# Substitutions in a nanobody against a Fictibacillus macauensis cytoplasmic protein

The target was a cytoplasmic protein from Fictibacillus macauensis ZFHKF-1.

Target sequence: MSFEQEMNTMYQEIAEKVHEIIPVEWERFYFYDNITDDGADIYFFFNTIENPDIYIYSVDLRTKKMVPLNKYKVNYIELYFLSEKLRDIFKKHKQELWYSFTMIVERSGKFKLHYDYTNWDATDYDPSARLMLWEYKYLGAAPTDEDDKEIVEQYLKEYPHNPI

Starting nanobody, numbered sequentially along the chain: QVQLVESGGGLVQAGGSLRLSCTASGRTDSLASMAWFRQAPGKERDRVSAILLVLGVTWYHDSVKGRFTISRDNAKNTVYLQMNSLKPEDTAVYYCAAAGFDGDWDEEDYAYWGQGTQVTVSS

A model of the two together, with the target as the first chain:
């Protein structure tokens, strides 16, 4: 299989798994993974047809007891394996390795893909700041306090192409 | 390369039904979604319905919800649009379109289009 064919297979498998996890009729979801030698961070956000202005964080499926804890853990492990497999396809084909990946799927039939080659663990941006910057870029979540506003301003000054 | 071939258009009385078919050929494993669009005379082209091919998840424009049903036969690389309770305002050229996976979040486009099939609903 070509590099493109292997990537397309992985996009479909990731989308299938996220779709299986979401317990309601979604309109759009955003899948994120960050894969480093030291670990992984994987989540998604989705809105619903009934409440399209509200995004639900996948971690809240666990913390608000919307799914059993053991099912949540199995789902996370499966998404992790799919994320690692996607990155391994890049290694197999001798492509530049990314550190994070965002996939956007719309019920109306659009897919958007973004690879981020920045090693955020080597920067001063901690995981909390990265999540806030990601929500700002993809969900339009404007920062509400002055510390978060300063982080966004500094980020866009240092990284004007917004690589997240 | 993907080619899309449509069939099933025609003339029908209001309240009637038609079924459109769109068969994809070529590198169909590169496709993520297929959709039906329509363009009435003097109007912009509008998306009528869409289906995500692997997930089977469907989308409908509000003007056709409950009357139109999109479905797929992945083995035949074919999507269908079942159009029931047709109204004169459904009169348009209907286009099949297909999209692959996008590498940039700023690009929105169906890369492949059929030639269109006329649907005419008489009162």
């Amino acid at each position: 299989m070509s590099f493109e064919q292997e990537m397309n297979t992985m996009y479909q498998e990731i989308a299938e798994k996220v779709h299986e996890i979401i317990p309601v009729e979604w309109e759009r979801f955003y899948f994120y993974d960050n894969i480093t030698d030291d670990g992984a961070d994987i989540y998604f956000f989705f809105n619903t047809i009934e409440n399209p202005d509200i995004y639900i964080y996948s971690v809240d499926l666990r913390t608000k007891k919307m799914v059993p804890l053991n099912k949540y853990k199995v789902n996370y492990i499966e998404l992790y394996f799919l994320s690692e497999k996607l990155r391994d396809i890049f290694k197999k084909h001798k492509q530049e390795l990314w550190y994070s990946f965002t996939m956007i799927v719309e019920r109306s039939g659009k897919f958007k893909l973004h690879y981020d080659y920045t090693n955020w663990d080597a920067t001063d941006y901690d995981p909390s700041a990265r999540l806030m910057l990601w929500e700002y870029k993809y969900l339009g979540a404007a920062p509400t306090d002055e510390d978060d506003k300063e982080i966004v301003e500094q980020y866009l000054k240092e990284y004007p192409h917004n690589p997240i | 390369q993907v080619q899309l071939v449509e069939s099933g258009g025609g003339l029908v009385q209001a309240g009637g039904s038609l079924r459109l078919s769109c068969t994809a050929s070529g590198r169909t494993d590169s496709l993520a979604s297929m959709a039906w669009f329509r363009q009435a005379p003097g109007k912009e082209r509008d998306r009528v319905s869409a289906i995500l091919l692997v997930l089977g998840v469907t989308w409908y424009h509000d003007s056709v919800k409950g009357r139109f049903t999109i479905s797929r036969d992945n083995a035949k690389n074919t999507v269908y649009l079942q159009m029931n309770s047709l109204k004169p305002e459904d009169t348009a050229v209907y286009y099949c379109a297909a999209a692959g996976f996008d590498g940039d979040w700023d690009e929105e486009d169906y890369a492949y289009w059929g030639q269109g099939t006329q649907v005419t609903v008489s009162s």

All structures and binding effects described here came from computation, not measurement.

## S33A

S33A in the binder was predicted to bind far more poorly than the incumbent, the best design so far. In CDR1, Ser33 had rested against target Gly109 and hydrogen-bonded to its backbone. Alanine lacks the hydroxyl for that bond, which may be why the mutant could not be placed reliably on the target.

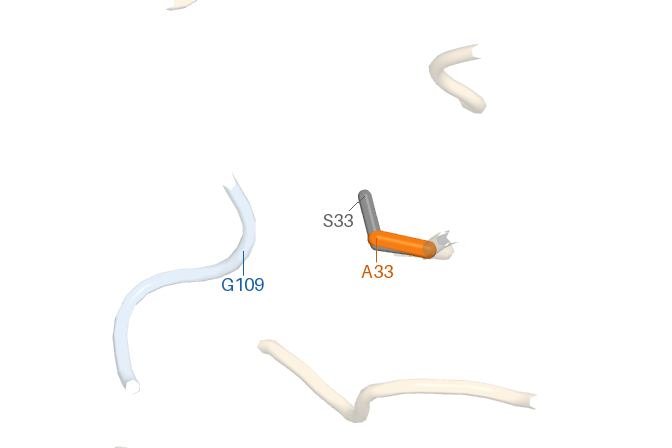
S33A beside target Gly109, with the old side chain gray, the new one orange and the target blue. Dashes in these pictures mark polar contacts in a single prediction; only those that persist from model to model count as bonds in the text.

## S33D

The predicted outcome of S33D was a large loss, and no dependable complex emerged. Aspartate is polar, but its charged carboxylate cannot donate a hydrogen bond as serine does, and it is probably costly to bury against target Gly109.

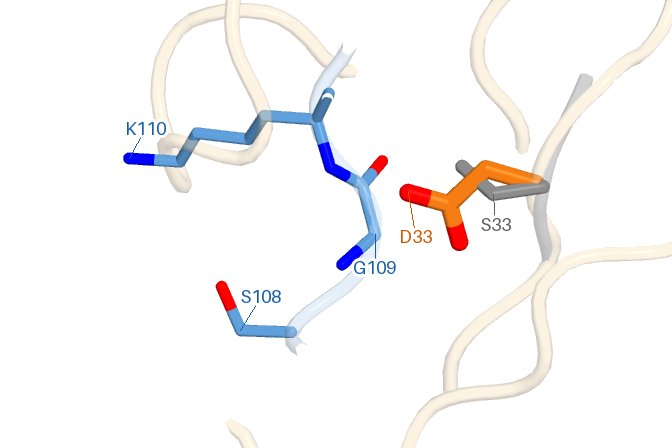
S33D overlaid on the earlier pose, with target Ser108, Gly109 and Lys110.

## S33N

The computed binding call for S33N was a loss, though a less severe one. The mutant's placement was again uncertain. Asparagine can donate hydrogen bonds but is bulkier than serine, so the three substitutions together suggested a need for a small donor here.

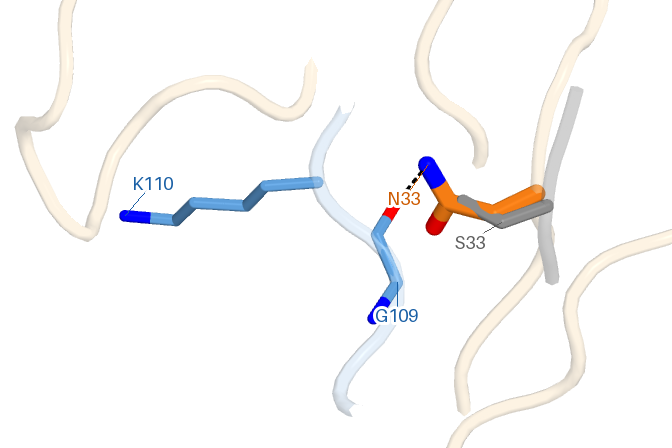
S33N with target Gly109 and Lys110.

## A32M

A32M gave a much poorer predicted binder than the incumbent. The methyl group of Ala32, in CDR1, had touched Phe111 on a target strand. The mutant lacked a convincing bound arrangement, perhaps because methionine needed more room than this hydrophobic contact offered.

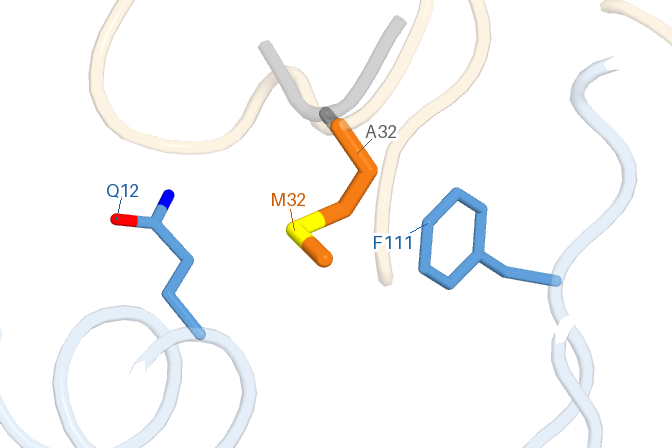
A32M with target Gln12 and Phe111.

## L52V

The modelled outcome of L52V was a steep loss. In CDR2, Leu52 had lain against target Gly109 and Phe111. Valine is shorter and branches closer to the backbone, so it may have fallen short of them, although the model was too uncertain to show this.

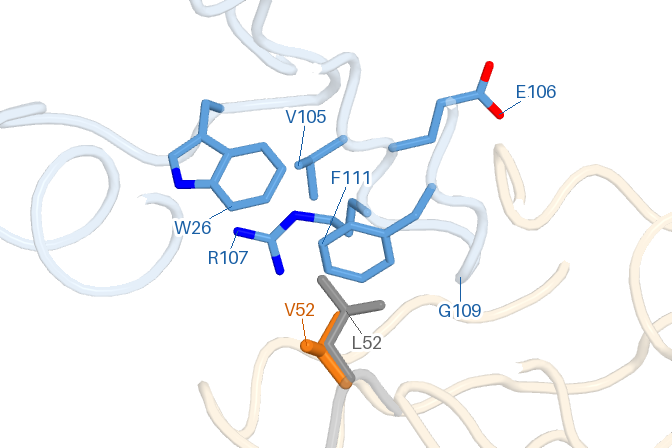
L52V overlaid on the earlier pose, near target Glu106, Gly109 and Phe111.

## V57Y

For V57Y, the predicted call was a large loss. Val57 of CDR2 had leaned on Arg107 in a target loop. No trustworthy pose was found with tyrosine, whose broad ring may not have fitted where compact valine did.

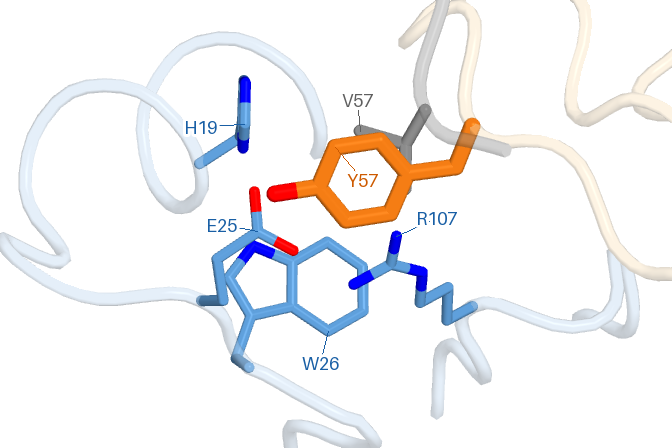
V57Y with target His19, Glu25, Trp26 and Arg107.

## L52F

L52F was expected to bind far less well than the incumbent. Its docking was unresolved, but a rigid ring could have crowded target Gly109 and Phe111. Neither a smaller nor a larger hydrophobic residue had matched leucine, suggesting that shape mattered more than hydrophobicity alone.

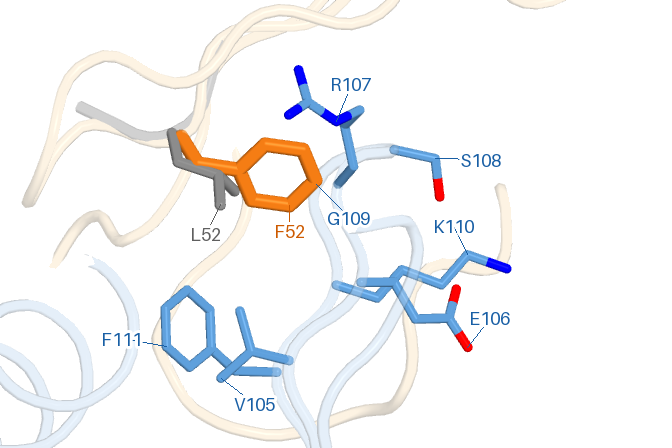
L52F overlaid on the earlier pose, along target Val105 through Phe111.

## T58I

The computed outcome of T58I was a heavy loss, with no credible bound structure. Binder Thr58 had hydrogen-bonded to target Arg107 through its own backbone. Isoleucine retains those atoms, so the contacts did not explain the result.

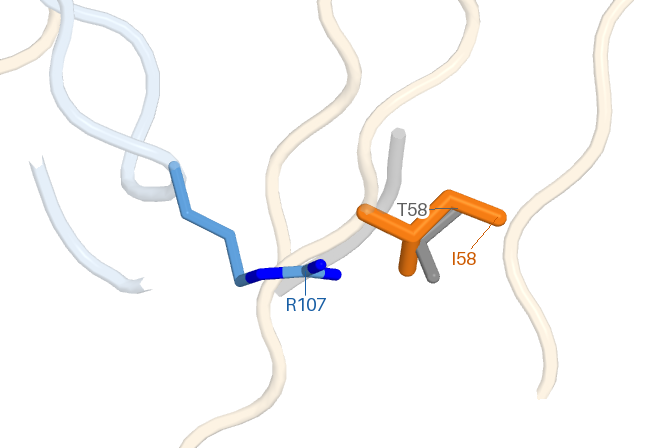
T58I overlaid on the earlier pose, with target Arg107.

## D29N

The predicted call for D29N was essentially no change, and the incumbent stayed. Asp29 in CDR1 had hydrogen-bonded to target Gln5, whereas asparagine only grazed Gln5, Asn8 and Gln12 on that helix. The bond from the backbone of binder Trp105 to target Lys112 also disappeared. Neither bond therefore seemed essential.

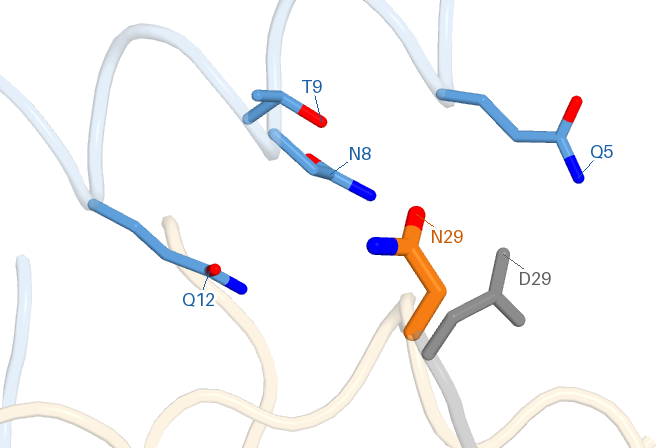
D29N with target Gln5, Asn8, Thr9 and Gln12.

## D106W

D106W was modelled as a far poorer binder and could not be positioned with confidence. Asp106 in CDR3 had only brushed target Lys112, so lost contacts offered little explanation. Replacing a small acid with a large aromatic group may have disturbed the loop itself.

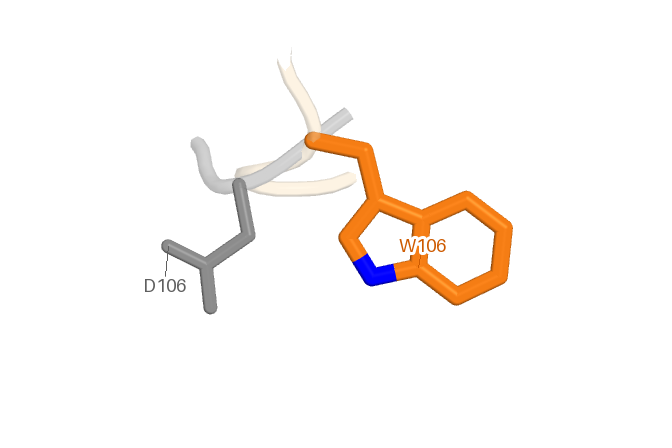
D106W, with no target residue near enough to draw.

## F101H

The predicted outcome of F101H was a large loss. Phe101 in CDR3 had nestled between the target's helical Asn8, Tyr11 and Gln12 and its strand residue Phe111. Histidine left the complex ill-defined, plausibly because its smaller, more polar ring suited this partly aromatic site poorly.

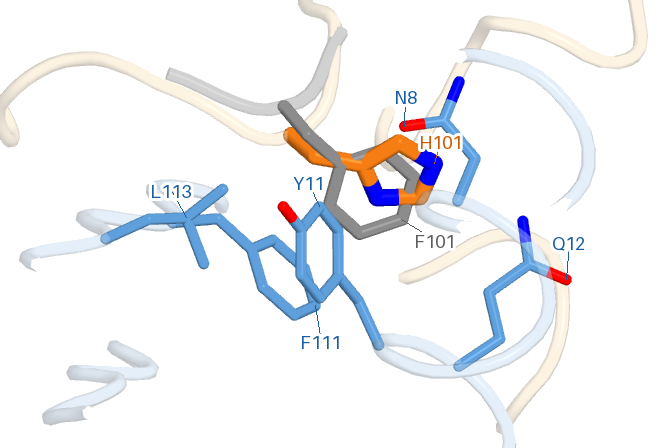
F101H overlaid on the earlier pose, near target Asn8, Tyr11, Gln12 and Phe111.

## W105Y

The computed call for W105Y was a gain, and this mutant became the incumbent. Trp105 in CDR3 had pressed against target Lys112 and Lys137, with its backbone bonded to Lys112. Tyrosine kept the Lys112 packing and added target Ile104, giving up Lys137 and the hydrogen bond. The smaller ring may have settled more easily against the target's strands.

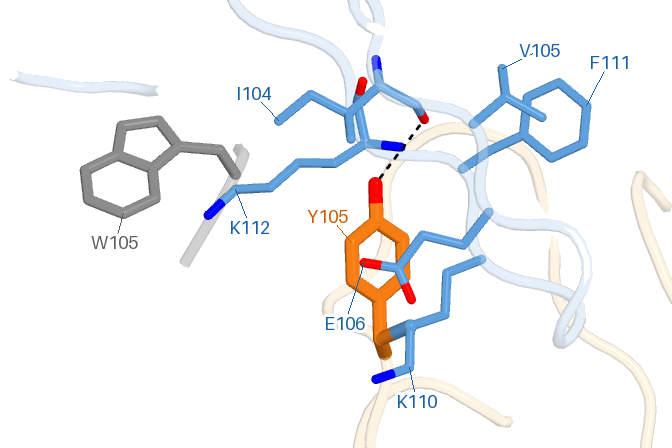
W105Y with the old binder overlaid on the new pose, near target Ile104 and Lys112.

## V57P

V57P was predicted to bind much more poorly than the new incumbent, and its bound position was unclear. Proline removes a backbone NH and restricts loop shape, which could have upset the contacts of binder residues 57 and 58 with target Arg107. Along with V57Y, this pointed to a need for both modest size and an undistorted backbone.

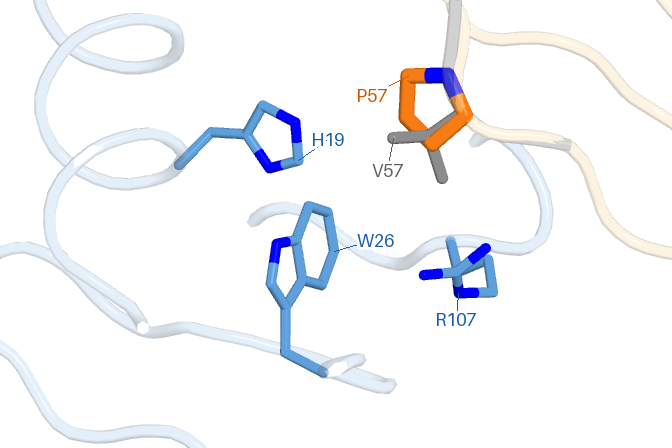
V57P overlaid on the earlier pose, with target His19, Trp26 and Arg107.

## F101T

The modelled outcome of F101T was a severe loss, without a reliable complex. Threonine was probably too short to span target Tyr11 and Phe111. Like histidine, it lacked phenylalanine's broad nonpolar face.

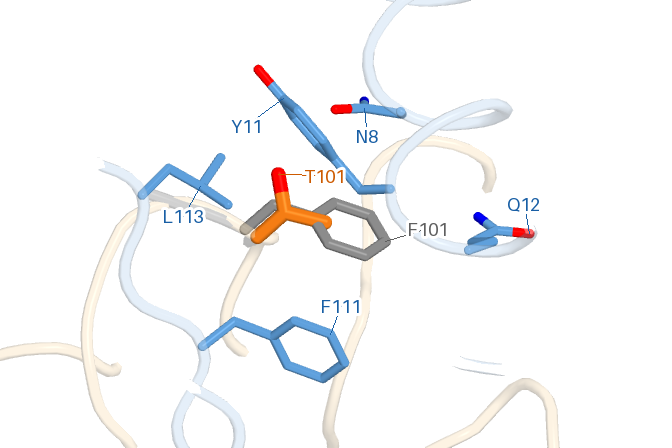
F101T overlaid on the earlier pose, near target Tyr11, Phe111 and Leu113.

## Y105T

The predicted call for Y105T was a gain, so threonine was carried forward. Binder Tyr105 had touched target Ile104 and Lys112, yet threonine made no consistent target contact, leaving the gain unexplained by contacts. The progression from tryptophan through tyrosine to threonine suggested that less bulk helped CDR3 fit.

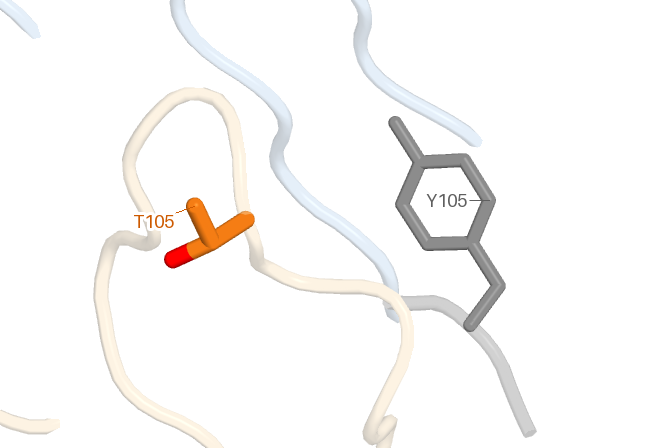
Y105T with the old binder overlaid on the new pose and no target residue near enough to draw.

## A50N

A50N was expected to bind about on par with the incumbent and was not kept. Like Ala50 in CDR2, asparagine sat against target Ser108, and it added a hydrogen bond to the backbone of target Arg107. However, binder Ser33 lost its bond to target Gly109, so the two changes may have cancelled.

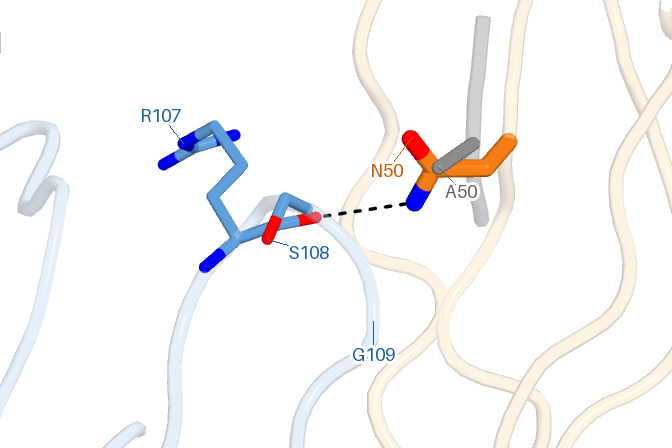
A50N with target Arg107, Ser108 and Gly109.

## L52N

The computed outcome of L52N was an improvement, making it the incumbent. Asparagine preserved leucine's contact with target Gly109, let go of Phe111 and hydrogen-bonded to the backbone of target Glu106. The valine and phenylalanine side chains, tried before position 105 changed, could not have made that bond.

Neighbouring contacts shifted too. Binder Ser33 moved its hydrogen bond from the backbone of target Gly109 to that of Ser108, where binder Arg47 lost one. Binder Val54 traded target Glu16 for Phe111, and the backbone of binder Asp109 bonded to target Lys110. The gain may have reflected this wider resettling as well as asparagine's own bond.

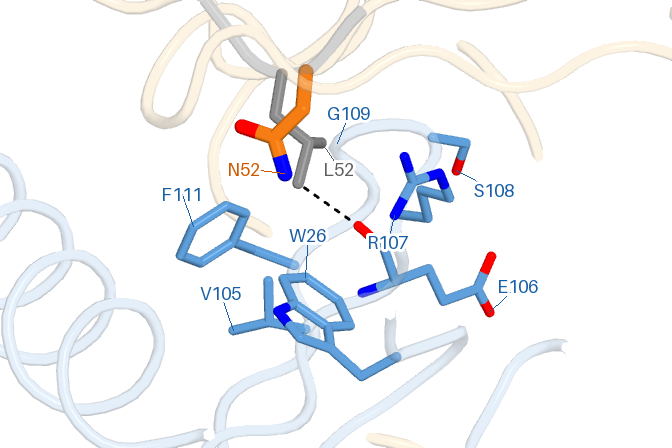
L52N near target Trp26, Glu106, Gly109 and Phe111.

## L52N+W105T

The best design overall carried L52N+W105T, with position 105 reached by way of tyrosine. It was predicted to bind far better than the starting nanobody.

Final sequence: QVQLVESGGGLVQAGGSLRLSCTASGRTDSLASMAWFRQAPGKERDRVSAINLVLGVTWYHDSVKGRFTISRDNAKNTVYLQMNSLKPEDTAVYYCAAAGFDGDTDEEDYAYWGQGTQVTVSS

In its confidently modelled interface, binder Thr105 did touch target Ile104. Binder Asp104 paired backbone to backbone with target Leu113, and binder Arg27 formed a salt bridge with target Glu4.

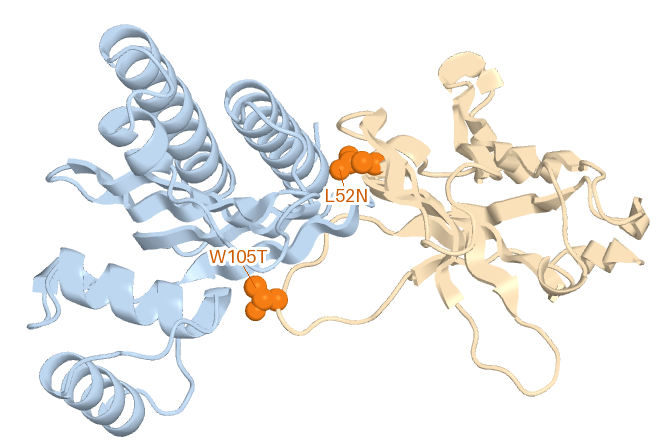
The whole final complex, with the target pale blue, the binder pale orange and the L52N+W105T side chains as orange spheres.

## What this target wanted from a binder

Along target Glu106 to Gly109, the predictions favored compact side chains that could hydrogen-bond to backbone: serine at binder position 33 and asparagine at 52. Nearby, they favored keeping binder Val57 and Thr58 against target Arg107. Around target Phe111, they preferred closely fitted nonpolar groups, with a small alanine at binder position 32 and phenylalanine at 101 bridging to the target's helix. At binder position 105, they favored threonine over aromatic residues, while the surrounding CDR3 backbone bonded to target Lys110, Lys112 and Leu113.

They argued against large side chains at binder positions 32, 52, 57 and 106, valine at 52, proline at 57, isoleucine at 58, and smaller or more polar residues at 101. Positions 29 and 50 tolerated asparagine without predicted benefit, so a hydrogen bond gained or lost was best judged together with its effect on the rest of the interface.